Variants of a nanobody designed against a protein kinase domain

The target is a protein kinase domain-containing protein from Euteleostomi.

Target sequence: MLPIRWMPPESIMYRKFTTESDVWSLGVVLWEIFTYGKQPWYQLSNNEVIECITQGRVLQRPRTCPKEVYDLMLGCWQREPHMRLHIKEIYSLLQNLAKASPVYLDILG

Starting nanobody, numbered sequentially along the chain: QLQLVESGGGLVQAGGSMRLSCAASRNIRHAVVGWHRQAPGKQRELVAKISDYEIEYADSVKGRFTISRDNTKNTVYLQMNSLKVEDTAVYYCAARLPGGREVYWGQGTQVTVSS

Backbone model:
Amino acid sequence: MLPIRWMPPESIMYRKFTTESDVWSLGVVLWEIFTYGKQPWYQLSNNEVIECITQGRVLQRPRTCPKEVYDLMLGCWQREPHMRLHIKEIYSLLQNLAKASPVYLDILG
Amino acid sequence: QLQLVESGGGLVQAGGSMRLSCAASRNIRHAVVGWHRQAPGKQRELVAKISDYEIEYADSVKGRFTISRDNTKNTVYLQMNSLKVEDTAVYYCAARLPGGREVYWGQGTQVTVSS
């Protein structure tokens, strides 16, 4: 079974797997961290998730997730793969967040 | 808010050259900027992308098109050489600011290549 809950629309629809699709999946992993390990789209069946992602829906901001971290997730979840955050941008943003407050690093549950 | 205005399109004979400009309403020095095109009845496709990290071209335009950026004019150019009828499309400029999530699109400029 494919890990559809971590996959971008182009991977689901066209089986395209690229650096840009990896960036999307990284955003989902960050979401998992800030939800203390909840399954992405845990309220939905697999078929419902496929429809949500292909229609352009994204995971909601976790209650404990700071706005700056959710903005980073949203940058990973751009529908246009070429406009997603670059891995070097993500690295720089995460470094800045780690320096600003260790609370972001301690939220893993 | 970022506004993008494309210019430089028009009619050109096959084998000719044309330069498109995408003027931005504010500084785009570190933005991700892409030229896309859409021919009638076809899906929009990436033509060229420029960022701090890389320059990309669609296979169909490699060696013929060159993307460049002039930060003093807040403008990104697409130099199109050896134009083919297949290059006929509306060309759109799109940009995302560094670390941002919003993608801004221009209204497009028509390029028509006649045989």

All structures and binding outcomes here are computed predictions, not measurements.

The first trial makes V32A+R96K in the starting design, the initial template. Binder V32, in CDR1, grazes target H82 and M83. R96, in CDR3, hydrogen-bonds to the backbone of target M83 and R84, rests against M83 and L85, and forms a salt bridge with E89. When the pair is introduced, the predicted complex is much weaker. No reliable binding pose emerges, and the effects of the two replacements cannot be separated.

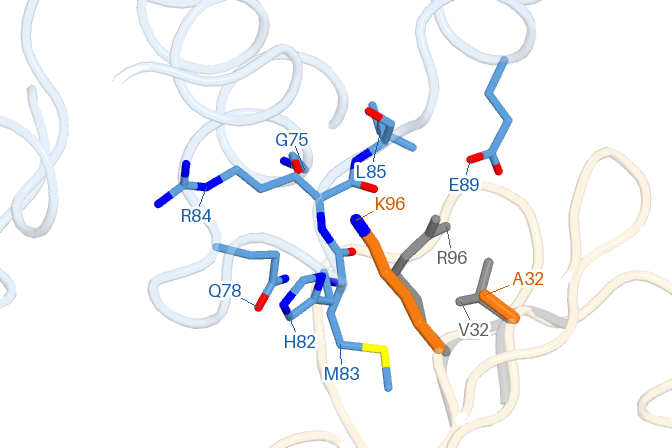
V32A+R96K overlaid on the template's pose near target H82, M83 and E89, with old side chains gray, new ones orange and target residues blue. Here and below, any dashes link polar atoms that lie close in one sampled model; the discussion ignores those that don't recur across predictions.

V103L enlarges a CDR3 side chain that lies against target M83. With this replacement, the modelled complex seems about as tightly bound, and the template is kept. Leucine meets the same methionine, suggesting that either aliphatic side chain can supply this hydrophobic contact.

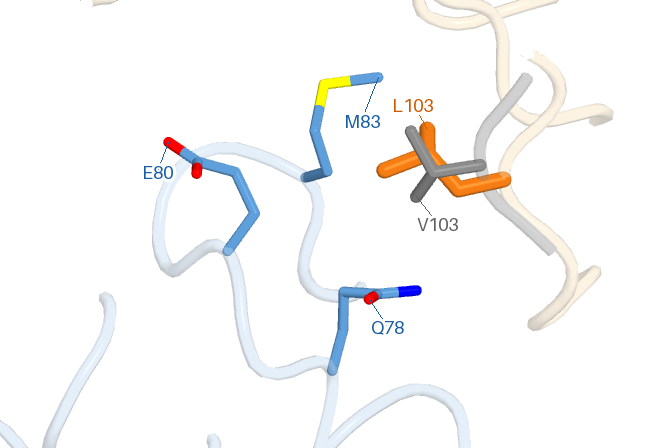
V103L beside target Q78, E80 and M83.

R96Y puts an aromatic ring in place of the arginine that engages target M83, R84, L85 and E89. With R96Y, the binder is predicted to rank far below the template. It has no dependable pose, plausibly because tyrosine lacks both the positive charge and the multiple hydrogen-bond donors of arginine.

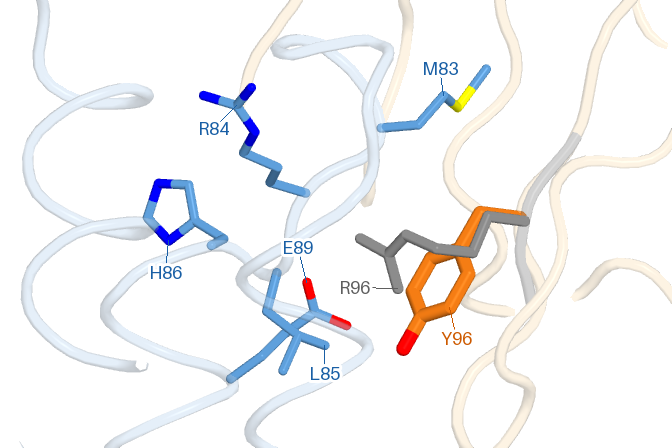
R96Y overlaid on the template's pose near target M83, R84, L85 and E89.

The next trial is G34W+R101P. Binder G34, in CDR1, hardly reaches target M83, while R101, in CDR3, forms a salt bridge with target D71, touches L74 and hydrogen-bonds through its backbone to Q78. When both replacements are introduced, the computed complex is tighter, and this variant becomes the template. W34 lies against target H82 and M83 and hydrogen-bonds to the H82 backbone, and P101 rests on target D71 and L74. Binder H36 and W105 also reach M83, although K49, R96 and G99 each give up a contact. The tryptophan may fill space that glycine left empty, and proline may stiffen the loop, but neither can be credited alone.

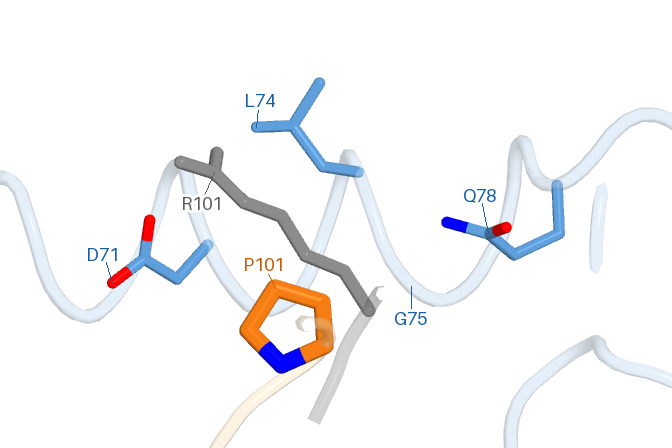
R101P beside target D71, L74, G75 and Q78.

W34H shrinks the ring that covers target H82 and M83. With W34H, the modelled complex seems far more loosely bound. Histidine keeps both contacts and the backbone hydrogen bond, but binder H36 loses touch with M83. The larger indole probably buries this patch more fully and supports the packing around it.

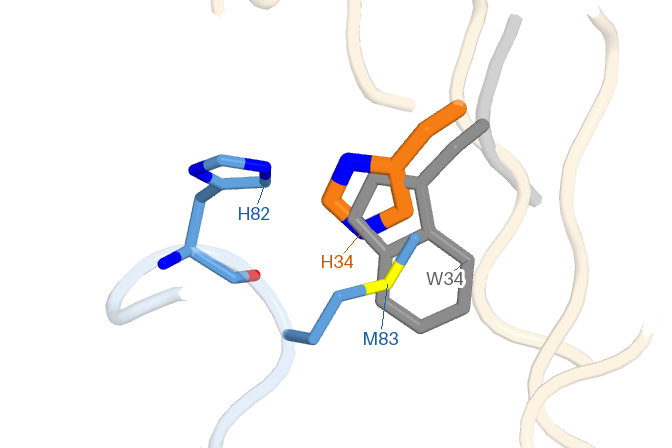
W34H beside target H82 and M83.

Y53D+R96K changes a CDR2 tyrosine lying on target H86, K88 and E89, along with the arginine contacting target M83, L85 and E89. With this pair, the binder is expected to rank below the template. K96 retains the salt bridge alone, D53 makes no lasting contact, and binder W34 and K49 lose their hydrogen bonds to target H82. Lysine seems to do only part of arginine's work, though losing the tyrosine could also explain the decline.

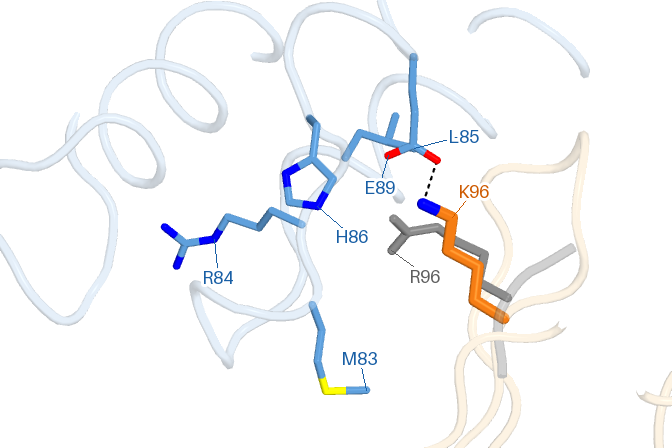
R96K beside target M83, R84, L85 and E89.

R96A trims that same arginine, with its links to target M83, L85 and E89, to a methyl group. When R96A is introduced, the predicted complex is much weaker. No pose can be assigned with confidence, consistent with a need for a long, positively charged side chain here.

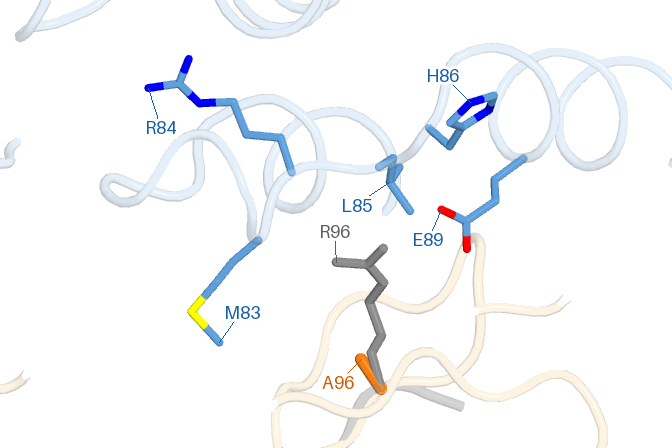
R96A overlaid on the template's pose near target M83, L85 and E89.

V32K places a positive charge where the binder's valine now brushes target E89. With V32K, the modelled complex seems about as tightly bound, so the template keeps valine. K32 forms a salt bridge with E89, but binder W34 and K49 lose their hydrogen bonds to target H82. The gain on one side may be offset by the losses on the other.

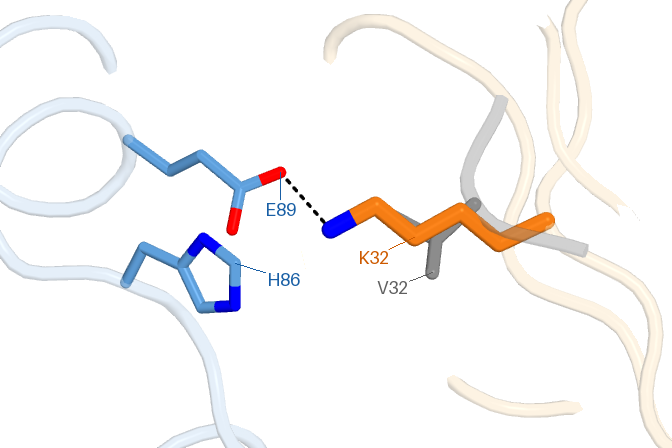
V32K beside target H86 and E89.

L97H alters a CDR3 residue that has no consistent contact with the target. With L97H, the binder is predicted to rank above the template, and it takes over that role. H97 only skims target E89, but the backbones of binder G99 and P101 gain hydrogen bonds to target E89 and Q78, respectively, while R96 loses its bond to the M83 backbone. The benefit may be indirect, arising from the way the loop sits.

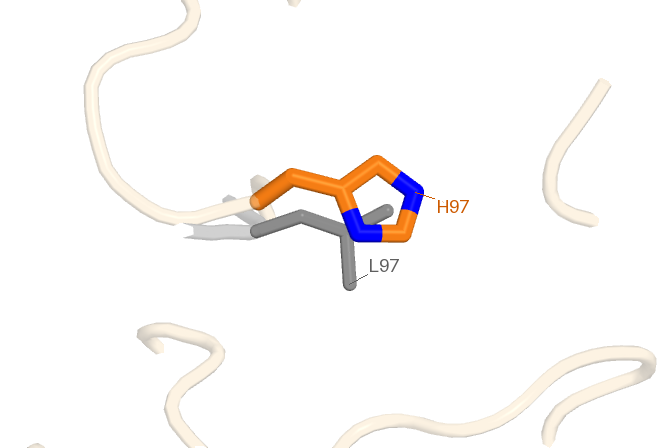
L97H, with no target residue close enough to be drawn.

V32L lengthens the binder side chain at the edge of target E89 by one carbon. When V32L is introduced, the computed complex is much weaker. Leucine makes glancing contact with target H82, M83 and R84, and binder G99 loses its hydrogen bond to E89, although R96 regains its bond to M83. Since the longer lysine was tolerated, the difficulty may be leucine's branched shape more than its length.

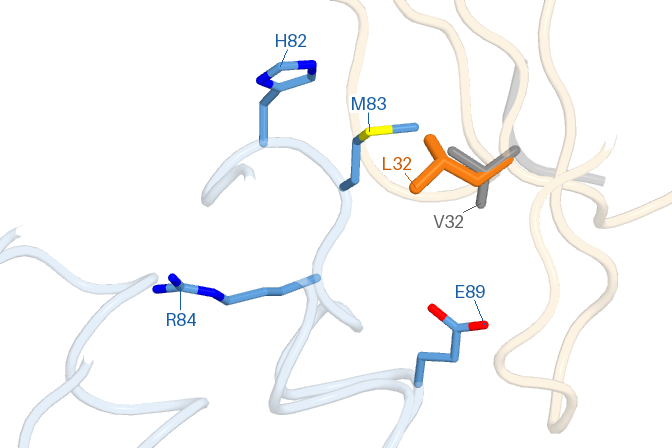
V32L beside target H82, M83, R84 and E89.

K49Q+V103F replaces a CDR2 lysine that hydrogen-bonds to the backbone of target H82 and the valine resting on target M83. With these replacements, the modelled complex seems far more loosely bound. Q49 merely brushes target H82 and H86, while F103 contacts target Q78 and M83, and binder P101 loses its hydrogen bond to Q78. The missing lysine bond, crowding by the phenyl ring, or both could be responsible.

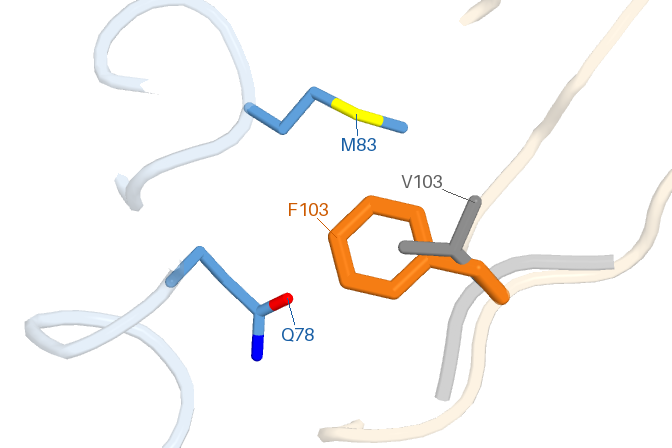
V103F beside target Q78 and M83.

R96V+G99Y changes two binder residues that hold target E89, the arginine by a salt bridge and the glycine through its backbone. R96 also touches target L85. With this pair, the binder is expected to rank far below the template. No trustworthy pose results. The earlier trials suggest that losing arginine would suffice, so little can be inferred about the tyrosine.

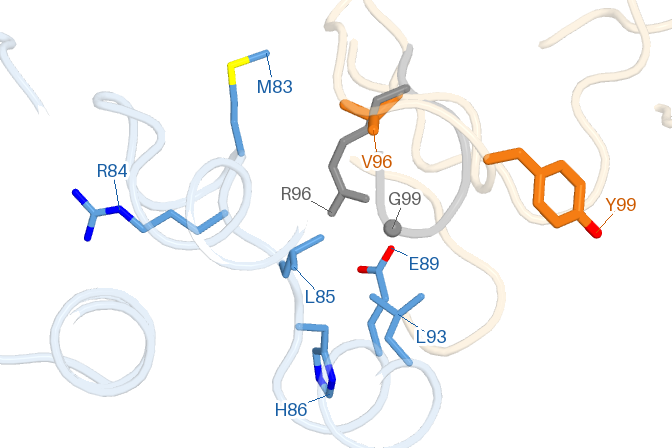
R96V+G99Y overlaid on the template's pose near target L85, E89 and L93.

E54L makes a CDR2 position hydrophobic where glutamate lightly touches target H86. When E54L is introduced, the predicted complex is weaker. Leucine touches H86 just as lightly, and the contacts do not explain the difference.

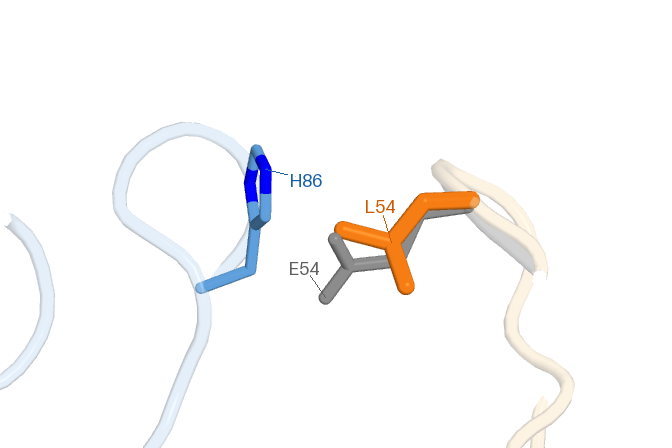
E54L beside target H86.

G99S adds a small polar side chain to the CDR3 glycine whose backbone hydrogen-bonds to target E89. With G99S, the modelled complex seems more tightly bound, and this variant becomes the template. S99 gives up that bond and only grazes target L93. However, binder P101 leaves target L74 and Q78 for L72 and L85, and R96 recovers its bond to the target M83 backbone. Serine may favor a loop shape that seats the proline better among the target's leucines.

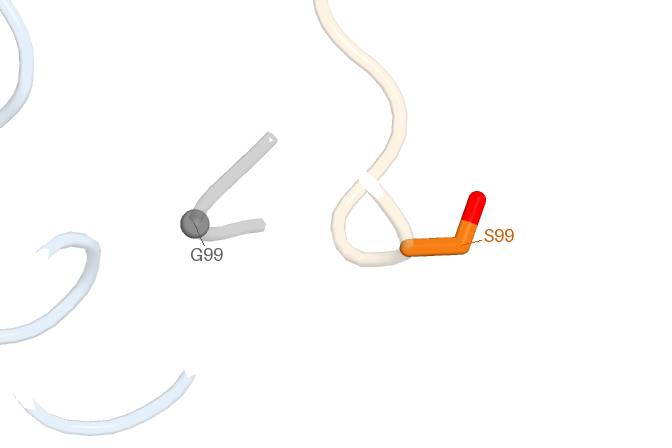
G99S, with the earlier binder overlaid on the new pose and no target residue near enough to be drawn.

V32L is now tried in this template, where the valine still brushes target E89. With V32L, the binder is predicted to rank far below the template. This time no reliable pose is found. A large loss in both backgrounds strengthens the inference that leucine fits this position poorly.

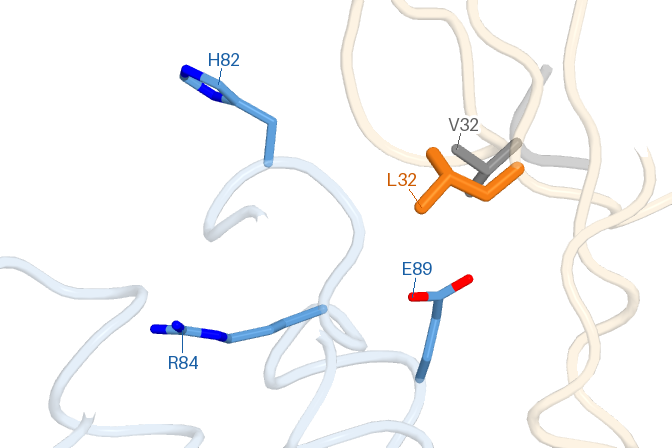
V32L near target H82, R84 and E89.

R96Y is also repeated, with the arginine now bonded to the backbone of target M83 and R84, lying on L85 and paired with E89. When R96Y is introduced, the computed complex is much weaker. The pose is again uncertain, so the replacements adopted elsewhere apparently do not relieve the dependence on arginine.

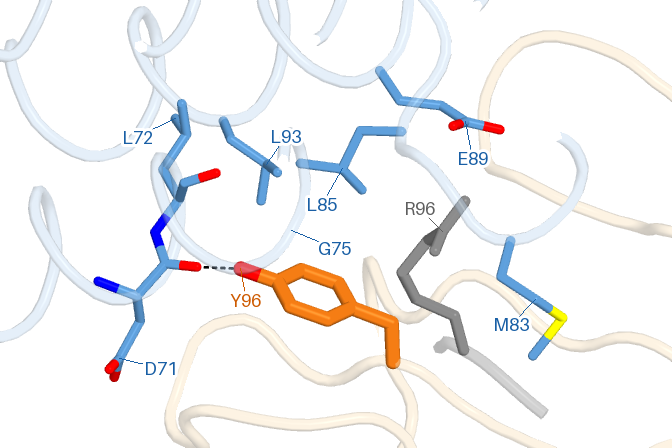
R96Y near target D71, L72, M83, L85, E89 and L93.

S99V puts a branched hydrophobic side chain in place of the serine that skims target L93. With S99V, the modelled complex seems far more loosely bound. Valine finds no stable contact, binder P101 leaves target L72 and L85, and R96 loses its bond to the target R84 backbone. Branching close to the backbone probably disfavors the loop shape that serine allows.

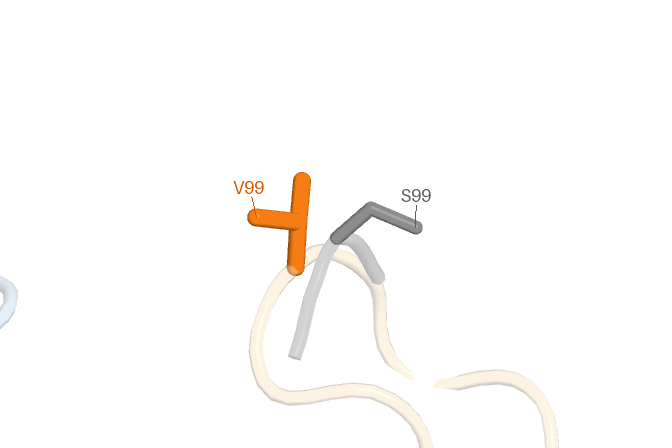
S99V, with the earlier binder overlaid on the new pose and no target residue near enough to be drawn.

V32K+S99W changes two binder residues in light contact with target E89 and L93, respectively. With this pair, the binder is expected to rank far below the template. Salt bridges form from K32 to target E89 and from binder E102 to target K67, but W99 scarcely meets L93. Binder W34 and K49 lose their bonds to target H82, and Y53 leaves target H86. V32K alone was neutral in an earlier template, which points toward the bulky tryptophan without proving it responsible.

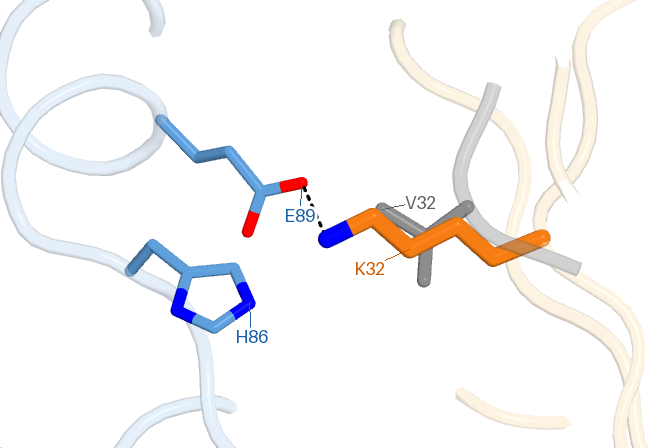
V32K beside target H86 and E89.

The best design of the series carries G34W+L97H+G99S+R101P. It is predicted to bind far better than the starting design, and its interface is modelled with confidence.

Final sequence: QLQLVESGGGLVQAGGSMRLSCAASRNIRHAVVWWHRQAPGKQRELVAKISDYEIEYADSVKGRFTISRDNTKNTVYLQMNSLKVEDTAVYYCAARHPSGPEVYWGQGTQVTVSS

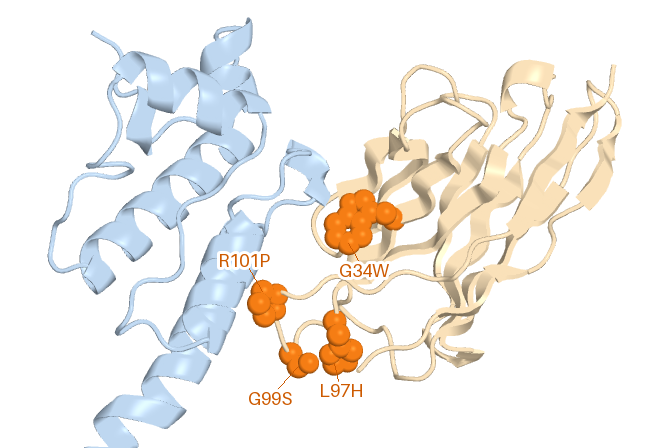
The whole final complex, with the target pale blue, the binder pale orange and side chains that differ from the start as orange spheres.

For this target, the predictions favor above all an arginine at binder position 96, which pairs with target E89 while hydrogen-bonding to the backbone of the loop at M83 and R84. Target H82 and M83, in the same loop, are best enclosed by a large aromatic residue at binder position 34, supported by framework residues H36, L46 and W105 and by valine or leucine at 103. Binder K49 bonds to the H82 backbone and Y53 covers target H86 and K88. Both appear worth keeping, although neither was replaced alone. In CDR3, the favored combination is histidine at 97, serine at 99 and proline at 101, with the proline lying against target D71, L72, L85 and L93.

The predictions disfavor removing the binder's R96, shrinking W34 to histidine, placing leucine at 32 or 54, and putting valine, or probably anything bulkier, at 99. They also give little reason to add a salt bridge at the expense of the hydrogen bonds to target H82.